The target is a phage gp6-like head-tail connector protein from Gammaproteobacteria: MMLVTLEEAKHQCYVDHDFDDELITLYIKTASAAVARYIKRDDLTSENAPIEAKYATLAYVGKMYKDRDNDENQDYTHGMLPNFVTAILYPLREPTVQ

The starting design is an 87-residue minibinder: SRKLAGSVFELVYAMMPGKGEEEAKAALKEVKKSGNKELYKLFKKIAKLRKKARKSGTRDAWWDFADKKNDLLEENIDLLRREAAAN

This is the structural model for those sequences.
Amino acid sequence: MMLVTLEEAKHQCYVDHDFDDELITLYIKTASAAVARYIKRDDLTSENAPIEAKYATLAYVGKMYKDRDNDENQDYTHGMLPNFVTAILYPLREPTVQ
Amino acid sequence: SRKLAGSVFELVYAMMPGKGEEEAKAALKEVKKSGNKELYKLFKKIAKLRKKARKSGTRDAWWDFADKKNDLLEENIDLLRREAAAN
């Protein structure tokens, strides 16, 4: 699942080279899954994702890329999103089933 | 007054790092046209921070802009939600 393109993510990270293309692609997939899980939607694509979800994805990719050399846990699958990201996404969140 | 052409969050998105200067300027102009003075004050602050990052041109300056923009948006989230609902 990629809610944004590699080129969009490289622009967000201010990257003008190709060495990190595979890493950034992994970050896009990771962030996209985390955003989709947060708003409880499995039907998101790059074509139907609301702008808030695209913003959240790019913001999350930027944070992972900024921290890529930090030896602190790089496991972003825990669903830990930055505060602004969760604030912008919260109104989109589907109700929890029962 | 004129409603925003789309969600206020589309205008926020247009001002991210990596977006063009014309896109960012157009977003600020659209907010000014809306007549919402509080929203315009917020977007002017974002535009000022963005200009500092562009003038510096370093990746660290753009990261600092991204962080400060997110803090401003979080501090003003109720305003942004009201604008999104009114659109």
């Amino acid at each position: 699942m990629m809610l944004v393109t590699l080129e969009e993510a490289k622009h967000q990270c201010y990257v003008d080279h190709d060495f990190d293309d595979e890493l950034i692609t992994l970050y896009i997939k990771t962030a996209s899954a985390a955003v989709a899980r947060y708003i409880k939607r499995d039907d998101l694509t790059s074509e139907n994702a609301p702008i808030e979800a695209k913003y959240a994805t790019l913001a999350y990719v930027g944070k992972m890329y900024k921290d890529r050399d930090n030896d602190e846990n790089q496991d972003y699958t825990h669903g830990m999103l930055p505060n602004f990201v969760t604030a912008i996404l919260y109104p989109l969140r589907e109700p929890t089933v029962q | 007054s004129r409603k925003l052409a789309g969600s206020v969050f589309e205008l926020v998105y247009a001002m991210m790092p990596g977006k063009g200067e014309e896109e960012a300027k157009a977003a600020l102009k659209e907010v000014k046209k809306s007549g919402n003075k509080e929203l315009y004050k917020l977007f002017k602050k974002i535009a000022k921070l963005r200009k500092k990052a562009r003038k510096s041109g370093t990746r660290d300056a753009w990261w600092d802009f991204a962080d400060k923009k997110n803090d401003l948006l979080e501090e003003n989230i109720d305003l942004l939600r009201r604008e999104a609902a009114a659109n």

The site is a mostly helical surface. Target Tyr55, Leu58, Phe84 and Ile88 offer greasy side chains, with Glu8, Lys66 and the loop residue Tyr14 around them. The binder meets this surface mainly through its first and fourth helices. All structures and binding effects here are computational predictions, with no experimental measurements behind them. Each round changes the best design so far, the incumbent, and is compared with it.

Round 1 makes A26E/R81N, which is predicted to strengthen binding. Binder position 26 has no lasting target contact either way. Arg81 hydrogen-bonds to the backbone of target Ala87 and rests against Pro91, while the shorter asparagine only grazes them. Nearby, binder Glu74 picks up target Asn83, and Ile77 picks up Ile88. The fourth helix may settle better without the long arginine, though neither change is tested alone. This becomes the incumbent.

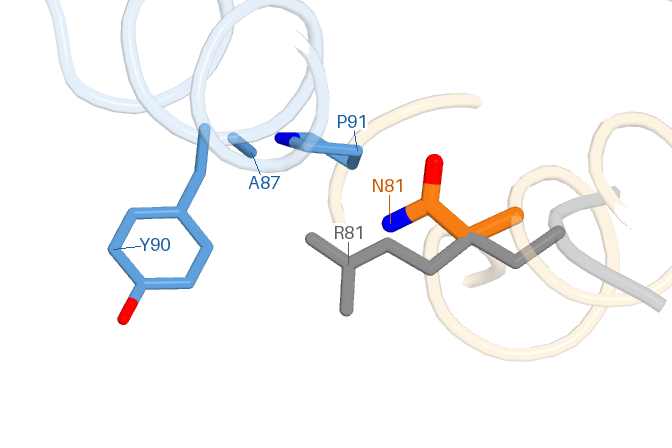
R81N near target Ala87, Tyr90 and Pro91, with the old side chain in gray, the new one in orange and target residues in blue. These views use one predicted model apiece and draw its polar contacts as dashes; the discussion ignores those that don't recur across predictions.

With F9L/E10Q in round 2, predicted affinity decreases sharply. Binder Phe9 lies against target Glu52 and Ile88, and Glu10 against Ile51. The variant cannot be placed reliably, so its contacts are unknown. Leucine may be too small to replace the ring.

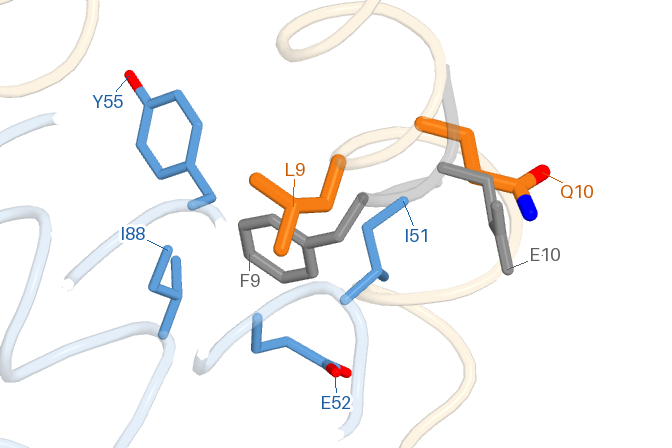
F9L/E10Q beside target Ile51, Glu52, Tyr55 and Ile88.

Round 3's M15P/M16E is expected to be a much weaker binder, and its position on the target is uncertain. Binder Met15 has no steady contact, but Met16 covers target Tyr55 and Leu58. Glutamate would bring a charge to that oily patch, and proline could distort the end of the first helix.

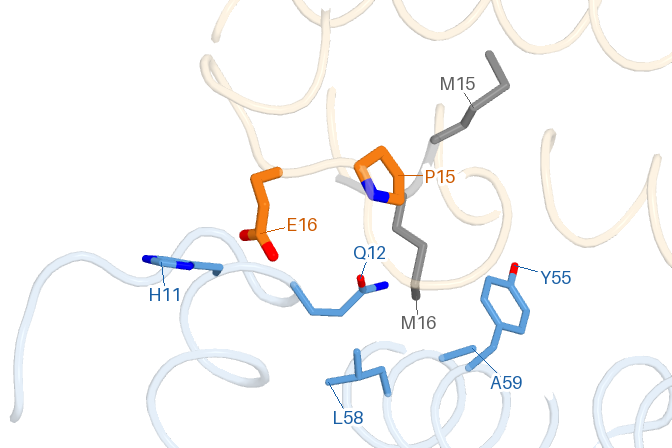
M15P/M16E, overlaid on the earlier pose, near target Gln12, Tyr55 and Leu58.

In round 4, R59F/D67Y is predicted to weaken binding greatly. Binder Arg59 leans on target Tyr14, and Asp67 forms a salt bridge with target Lys66. No dependable pose emerges, but tyrosine cannot supply the negative charge that pairing needs.

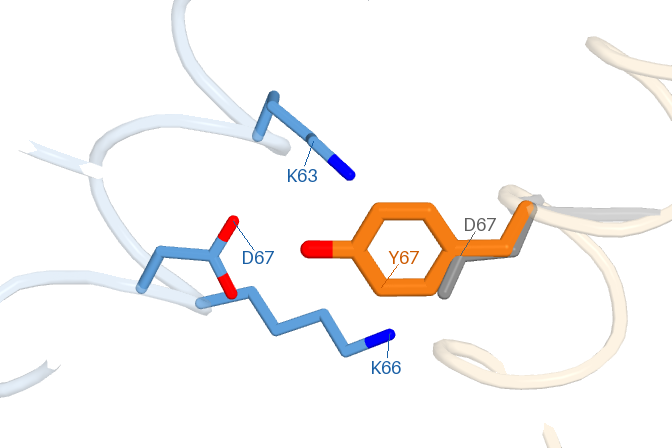
D67Y, overlaid on the earlier pose, near target Lys63, Lys66 and Asp67.

Round 5 tries S56A alone, and predicted affinity increases. Neither residue keeps contact with the target, so the interface offers no explanation. Alanine favors helices more than serine does and may steady the binder's third helix. The change joins the incumbent.

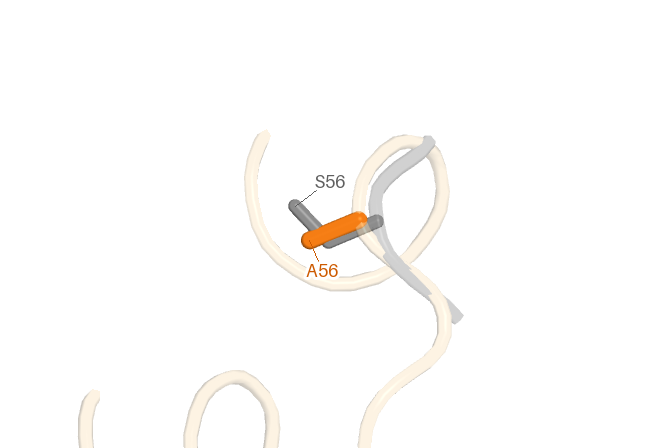
S56A, with no target residue close enough to draw.

F9R/I77T, in round 6, is expected to make a far weaker binder. Binder Phe9 and Ile77 both touch target Ile88, and Ile77 also meets Ala87. The new arrangement is unresolved, but a charged arginine and a small polar threonine seem poor partners for this hydrocarbon surface.

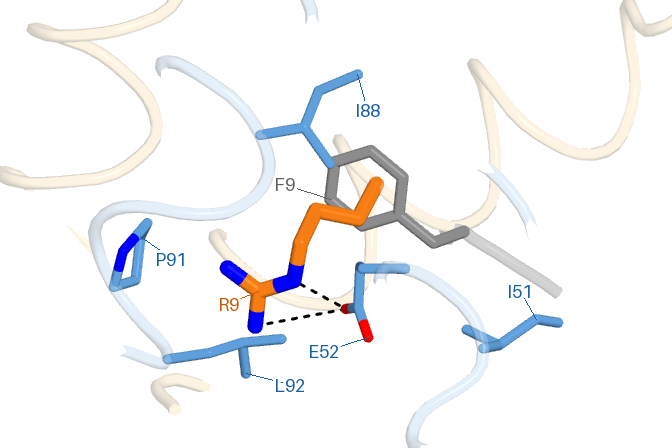
F9R near target Ile51, Glu52 and Ile88.

Round 7 pairs V12I/I77T, and predicted affinity falls steeply, with no trustworthy pose. Binder Val12 sits against target Tyr55, and isoleucine adds only one carbon there. The threonine, shared with the previous round, is a natural suspect, though it is never tested separately.

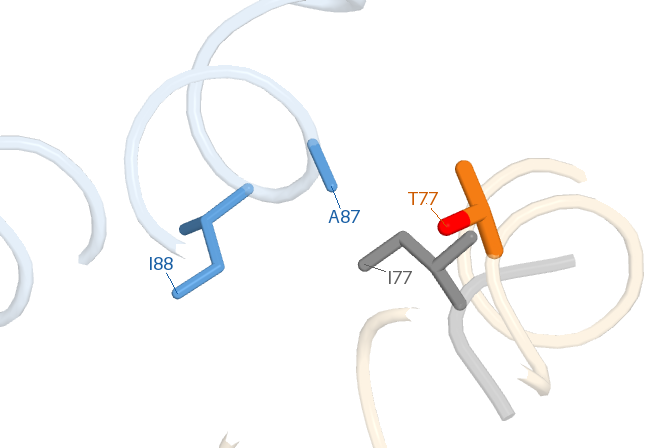
I77T beside target Ala87 and Ile88.

For R59E/E74D in round 8, the prediction is much weaker binding. Binder Arg59 touches target Tyr14 but also lies near the like-charged Arg68, so reversing its charge looks reasonable on paper. Binder Glu74 reaches target Asn83 and Phe84, which the shorter aspartate might miss. The complex is too uncertain to tell which matters.

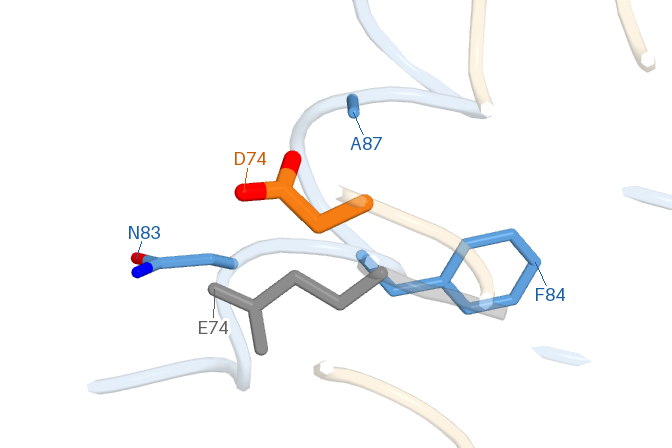
E74D near target Asn83, Phe84 and Ala87.

Round 9 brings E10H/N70I, predicted to weaken binding substantially. Binder Glu10 touches target Ile51, while Asn70 hydrogen-bonds to Tyr55 and nestles against Phe84. The variant finds no convincing placement. Isoleucine cannot make that bond, and its branched shape may fit poorly between the rings.

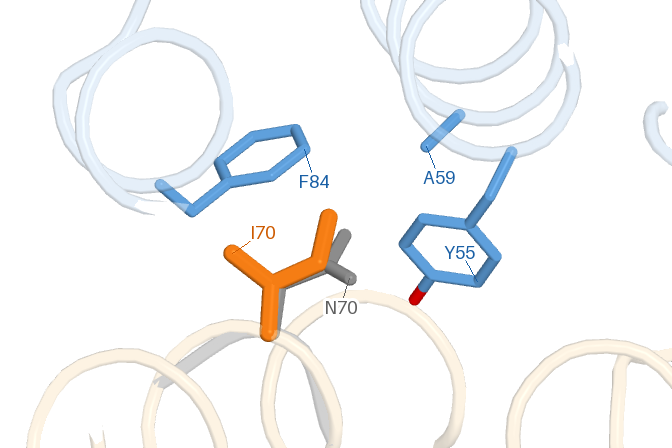
N70I, overlaid on the earlier pose, near target Tyr55, Ala59 and Phe84.

M15L, in round 10, is expected to be a far weaker binder. Neither methionine nor leucine holds a target contact here, and the only loss is between binder Glu74 and target Phe84. That hardly explains so large a drop, and an effect on the binder's own packing is only a guess.

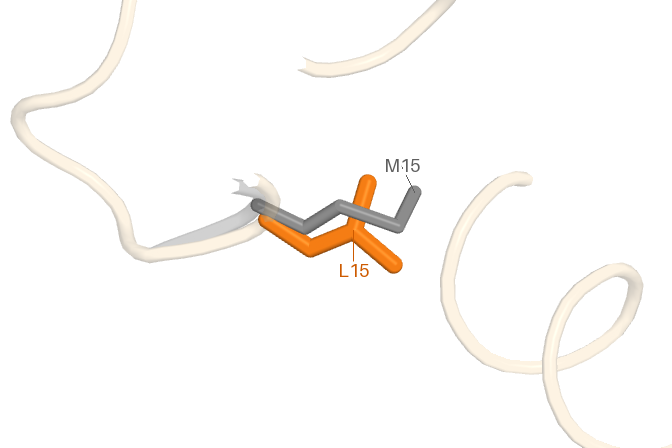
M15L, with no target residue within drawing distance.

Round 11 tests E10T/Y13F, and predicted affinity decreases markedly. Binder Tyr13 fits among target Ile51, Lys54, Tyr55 and Leu58, and hydrogen-bonds to Glu8. Phenylalanine keeps the ring but lacks the hydroxyl, which may matter. However, the pose is unreliable, and binder Glu10, next to Ile51, changes too.

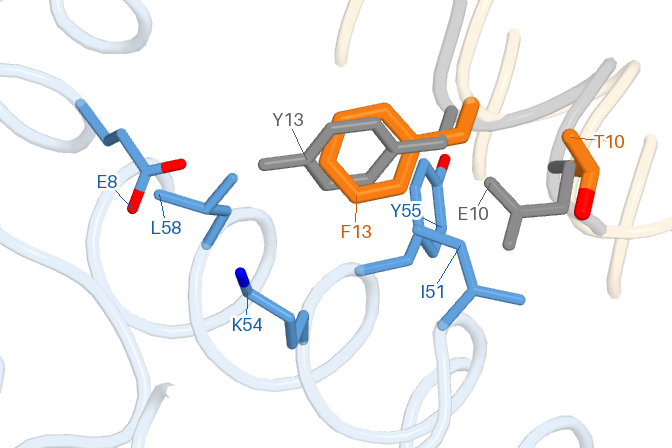
E10T/Y13F among target Glu8, Ile51, Lys54, Tyr55 and Leu58.

On its own, round 12's I77A is predicted to weaken binding greatly. Alanine still touches target Ala87 but no longer reaches Ile88, and binder Tyr13 loses its bond to Glu8. New contacts from binder Pro17, Gly18 and Arg59 to target Tyr14 do not compensate. Isoleucine's bulk probably helps seat the binder, which would also fit the threonine results.

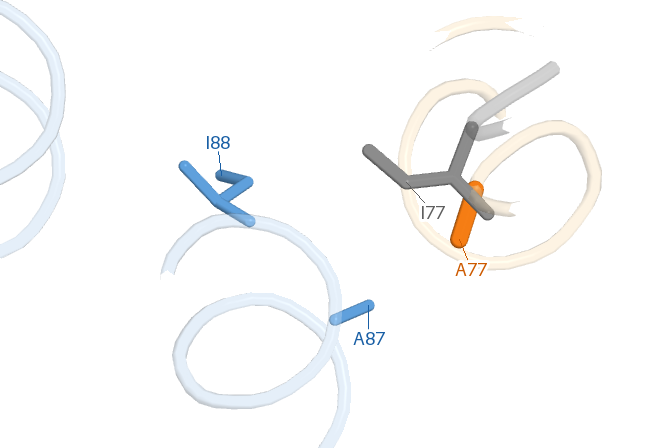
I77A beside target Ala87 and Ile88.

Round 13 makes N70R/I77Q, expected to be a much weaker binder, with no clear docking position. Arginine may crowd the space binder Asn70 occupies by target Tyr55 and Phe84. Glutamine would offer a polar amide to target Ala87 and Ile88 in place of hydrocarbon.

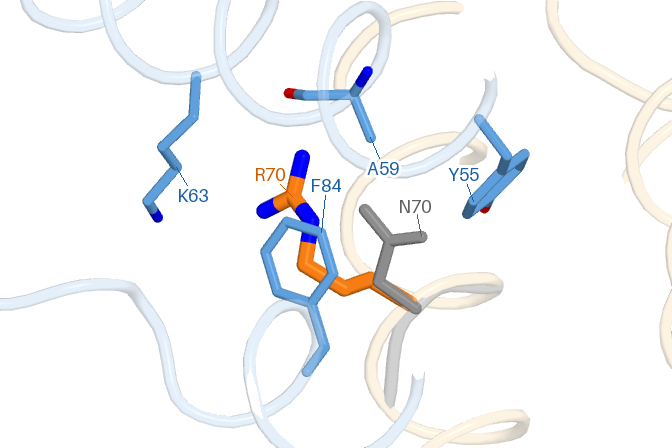
N70R, overlaid on the earlier pose, near target Tyr55, Lys63 and Phe84.

With S7N/V12F in round 14, predicted affinity increases greatly. Binder position 7 only brushes target Ile51 and Glu52, before and after. Phe12 meets target Tyr55 as valine did, but with a broad ring. Binder Lys19 gains a salt bridge to target Glu8, Leu73 reaches Phe84, and Lys69 replaces Asn70 in hydrogen-bonding to Tyr55, while Ile77 loses touch with Ile88. The ring plausibly drives this resettling, although the pair is never separated. Both changes enter the incumbent.

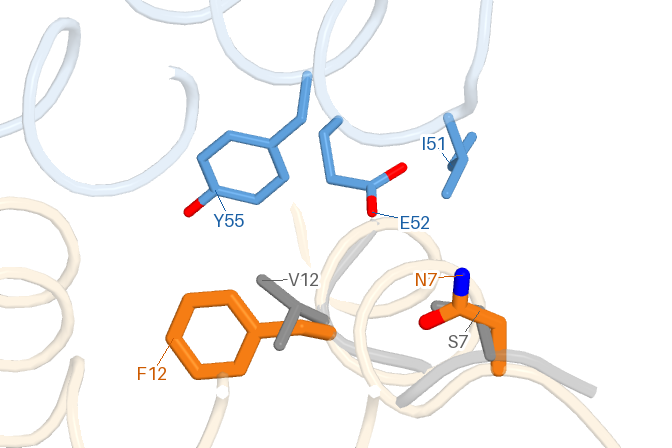
S7N/V12F near target Ile51, Glu52 and Tyr55.

D67Y/E74Q, in round 15, is predicted to weaken binding severely, leaving the pose in doubt. Binder Glu74 lies along target Asn83 and Phe84, and glutamine keeps its length while dropping its charge. As in round 4, removing binder Asp67 rules out the salt bridge to target Lys66, a plausible common cause.

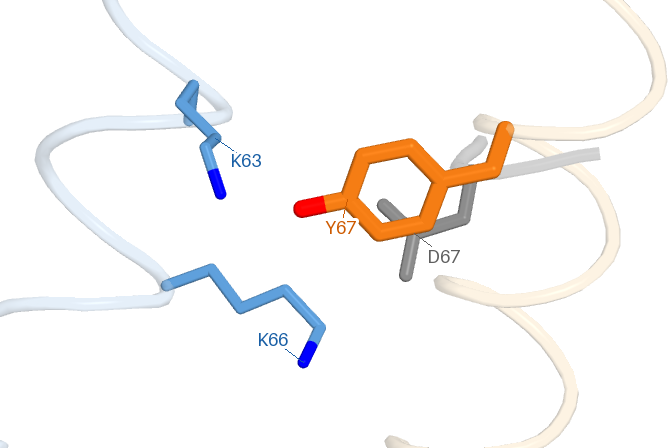
D67Y near target Lys63 and Lys66.

Round 16 tries F9L/L73I, and predicted affinity drops a long way. Binder Phe9 contacts target Glu52 and Ile88, and Leu73 sits among Tyr55, Phe84 and Ile88. Both replacements are hydrophobic, yet no credible pose results, suggesting that shape matters as well as greasiness.

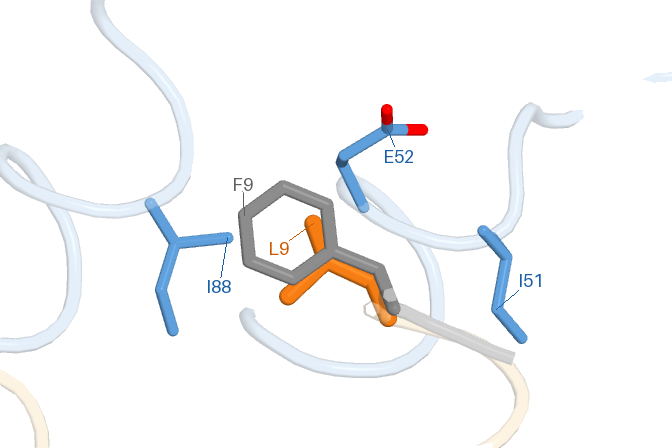
F9L beside target Ile51, Glu52 and Ile88.

Round 17's M16Q/T58F is expected to be a far weaker binder. Binder Met16 spans target Tyr55, Leu58 and Ala59. Glutamine stays against Tyr55 and hydrogen-bonds to it and Gln12, but gives up Leu58 and Ala59. Binder Thr58 skims target Tyr14, whereas phenylalanine makes no lasting contact. Binder Tyr13 also loses target Lys54, and the Lys19 salt bridge to Glu8 disappears. The new hydrogen bonds apparently cannot repay these losses.

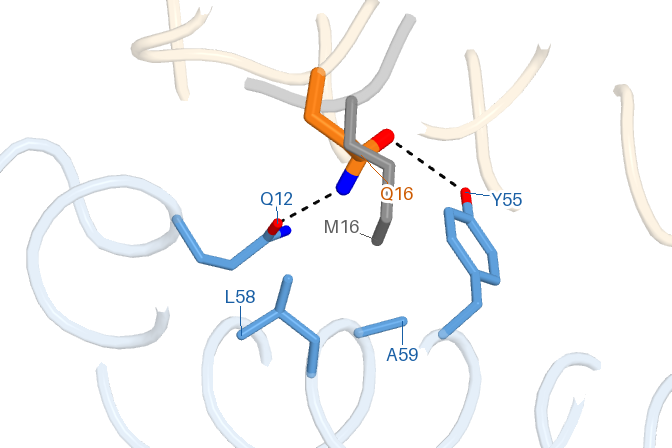
M16Q among target Gln12, Tyr55, Leu58 and Ala59.

The best design overall comes from round 14 and carries S7N/V12F/A26E/S56A/R81N. It has a confidently modelled interface and is predicted to bind far more strongly than the start: SRKLAGNVFELFYAMMPGKGEEEAKEALKEVKKSGNKELYKLFKKIAKLRKKARKAGTRDAWWDFADKKNDLLEENIDLLNREAAAN

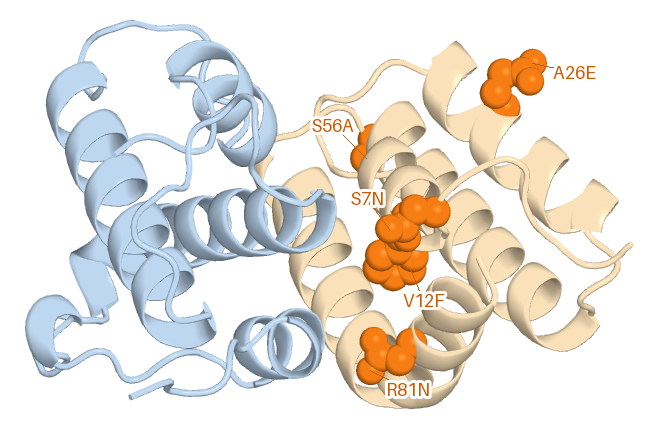
The final complex, with the target in pale blue, the binder in pale orange and side chains that differ from the start as orange spheres.

The predictions favor a binder that surrounds target Tyr55 and covers the neighboring Leu58, Phe84 and Ile88 with large, well-fitted side chains. That means aromatics at binder positions 9, 12 and 13, methionine at 16, leucine at 73 and isoleucine at 77. Polar partners complete the fit: binder Tyr13 and Lys19 for target Glu8, Lys69 for Tyr55, and Asp67 for Lys66. Binder Asn70 and Glu74 lie against target Phe84, while Trp62 meets Tyr14 and Trp63 meets Tyr65 and Lys66, though neither tryptophan is varied.

The predictions argue against shrinking the hydrophobic side chains, making them polar, or removing the acid at binder position 67, with the caveat that most of this evidence comes from paired changes. Positions without steady target contact deserve care too, since the modelled results favor both alanine at 56 and keeping methionine at 15.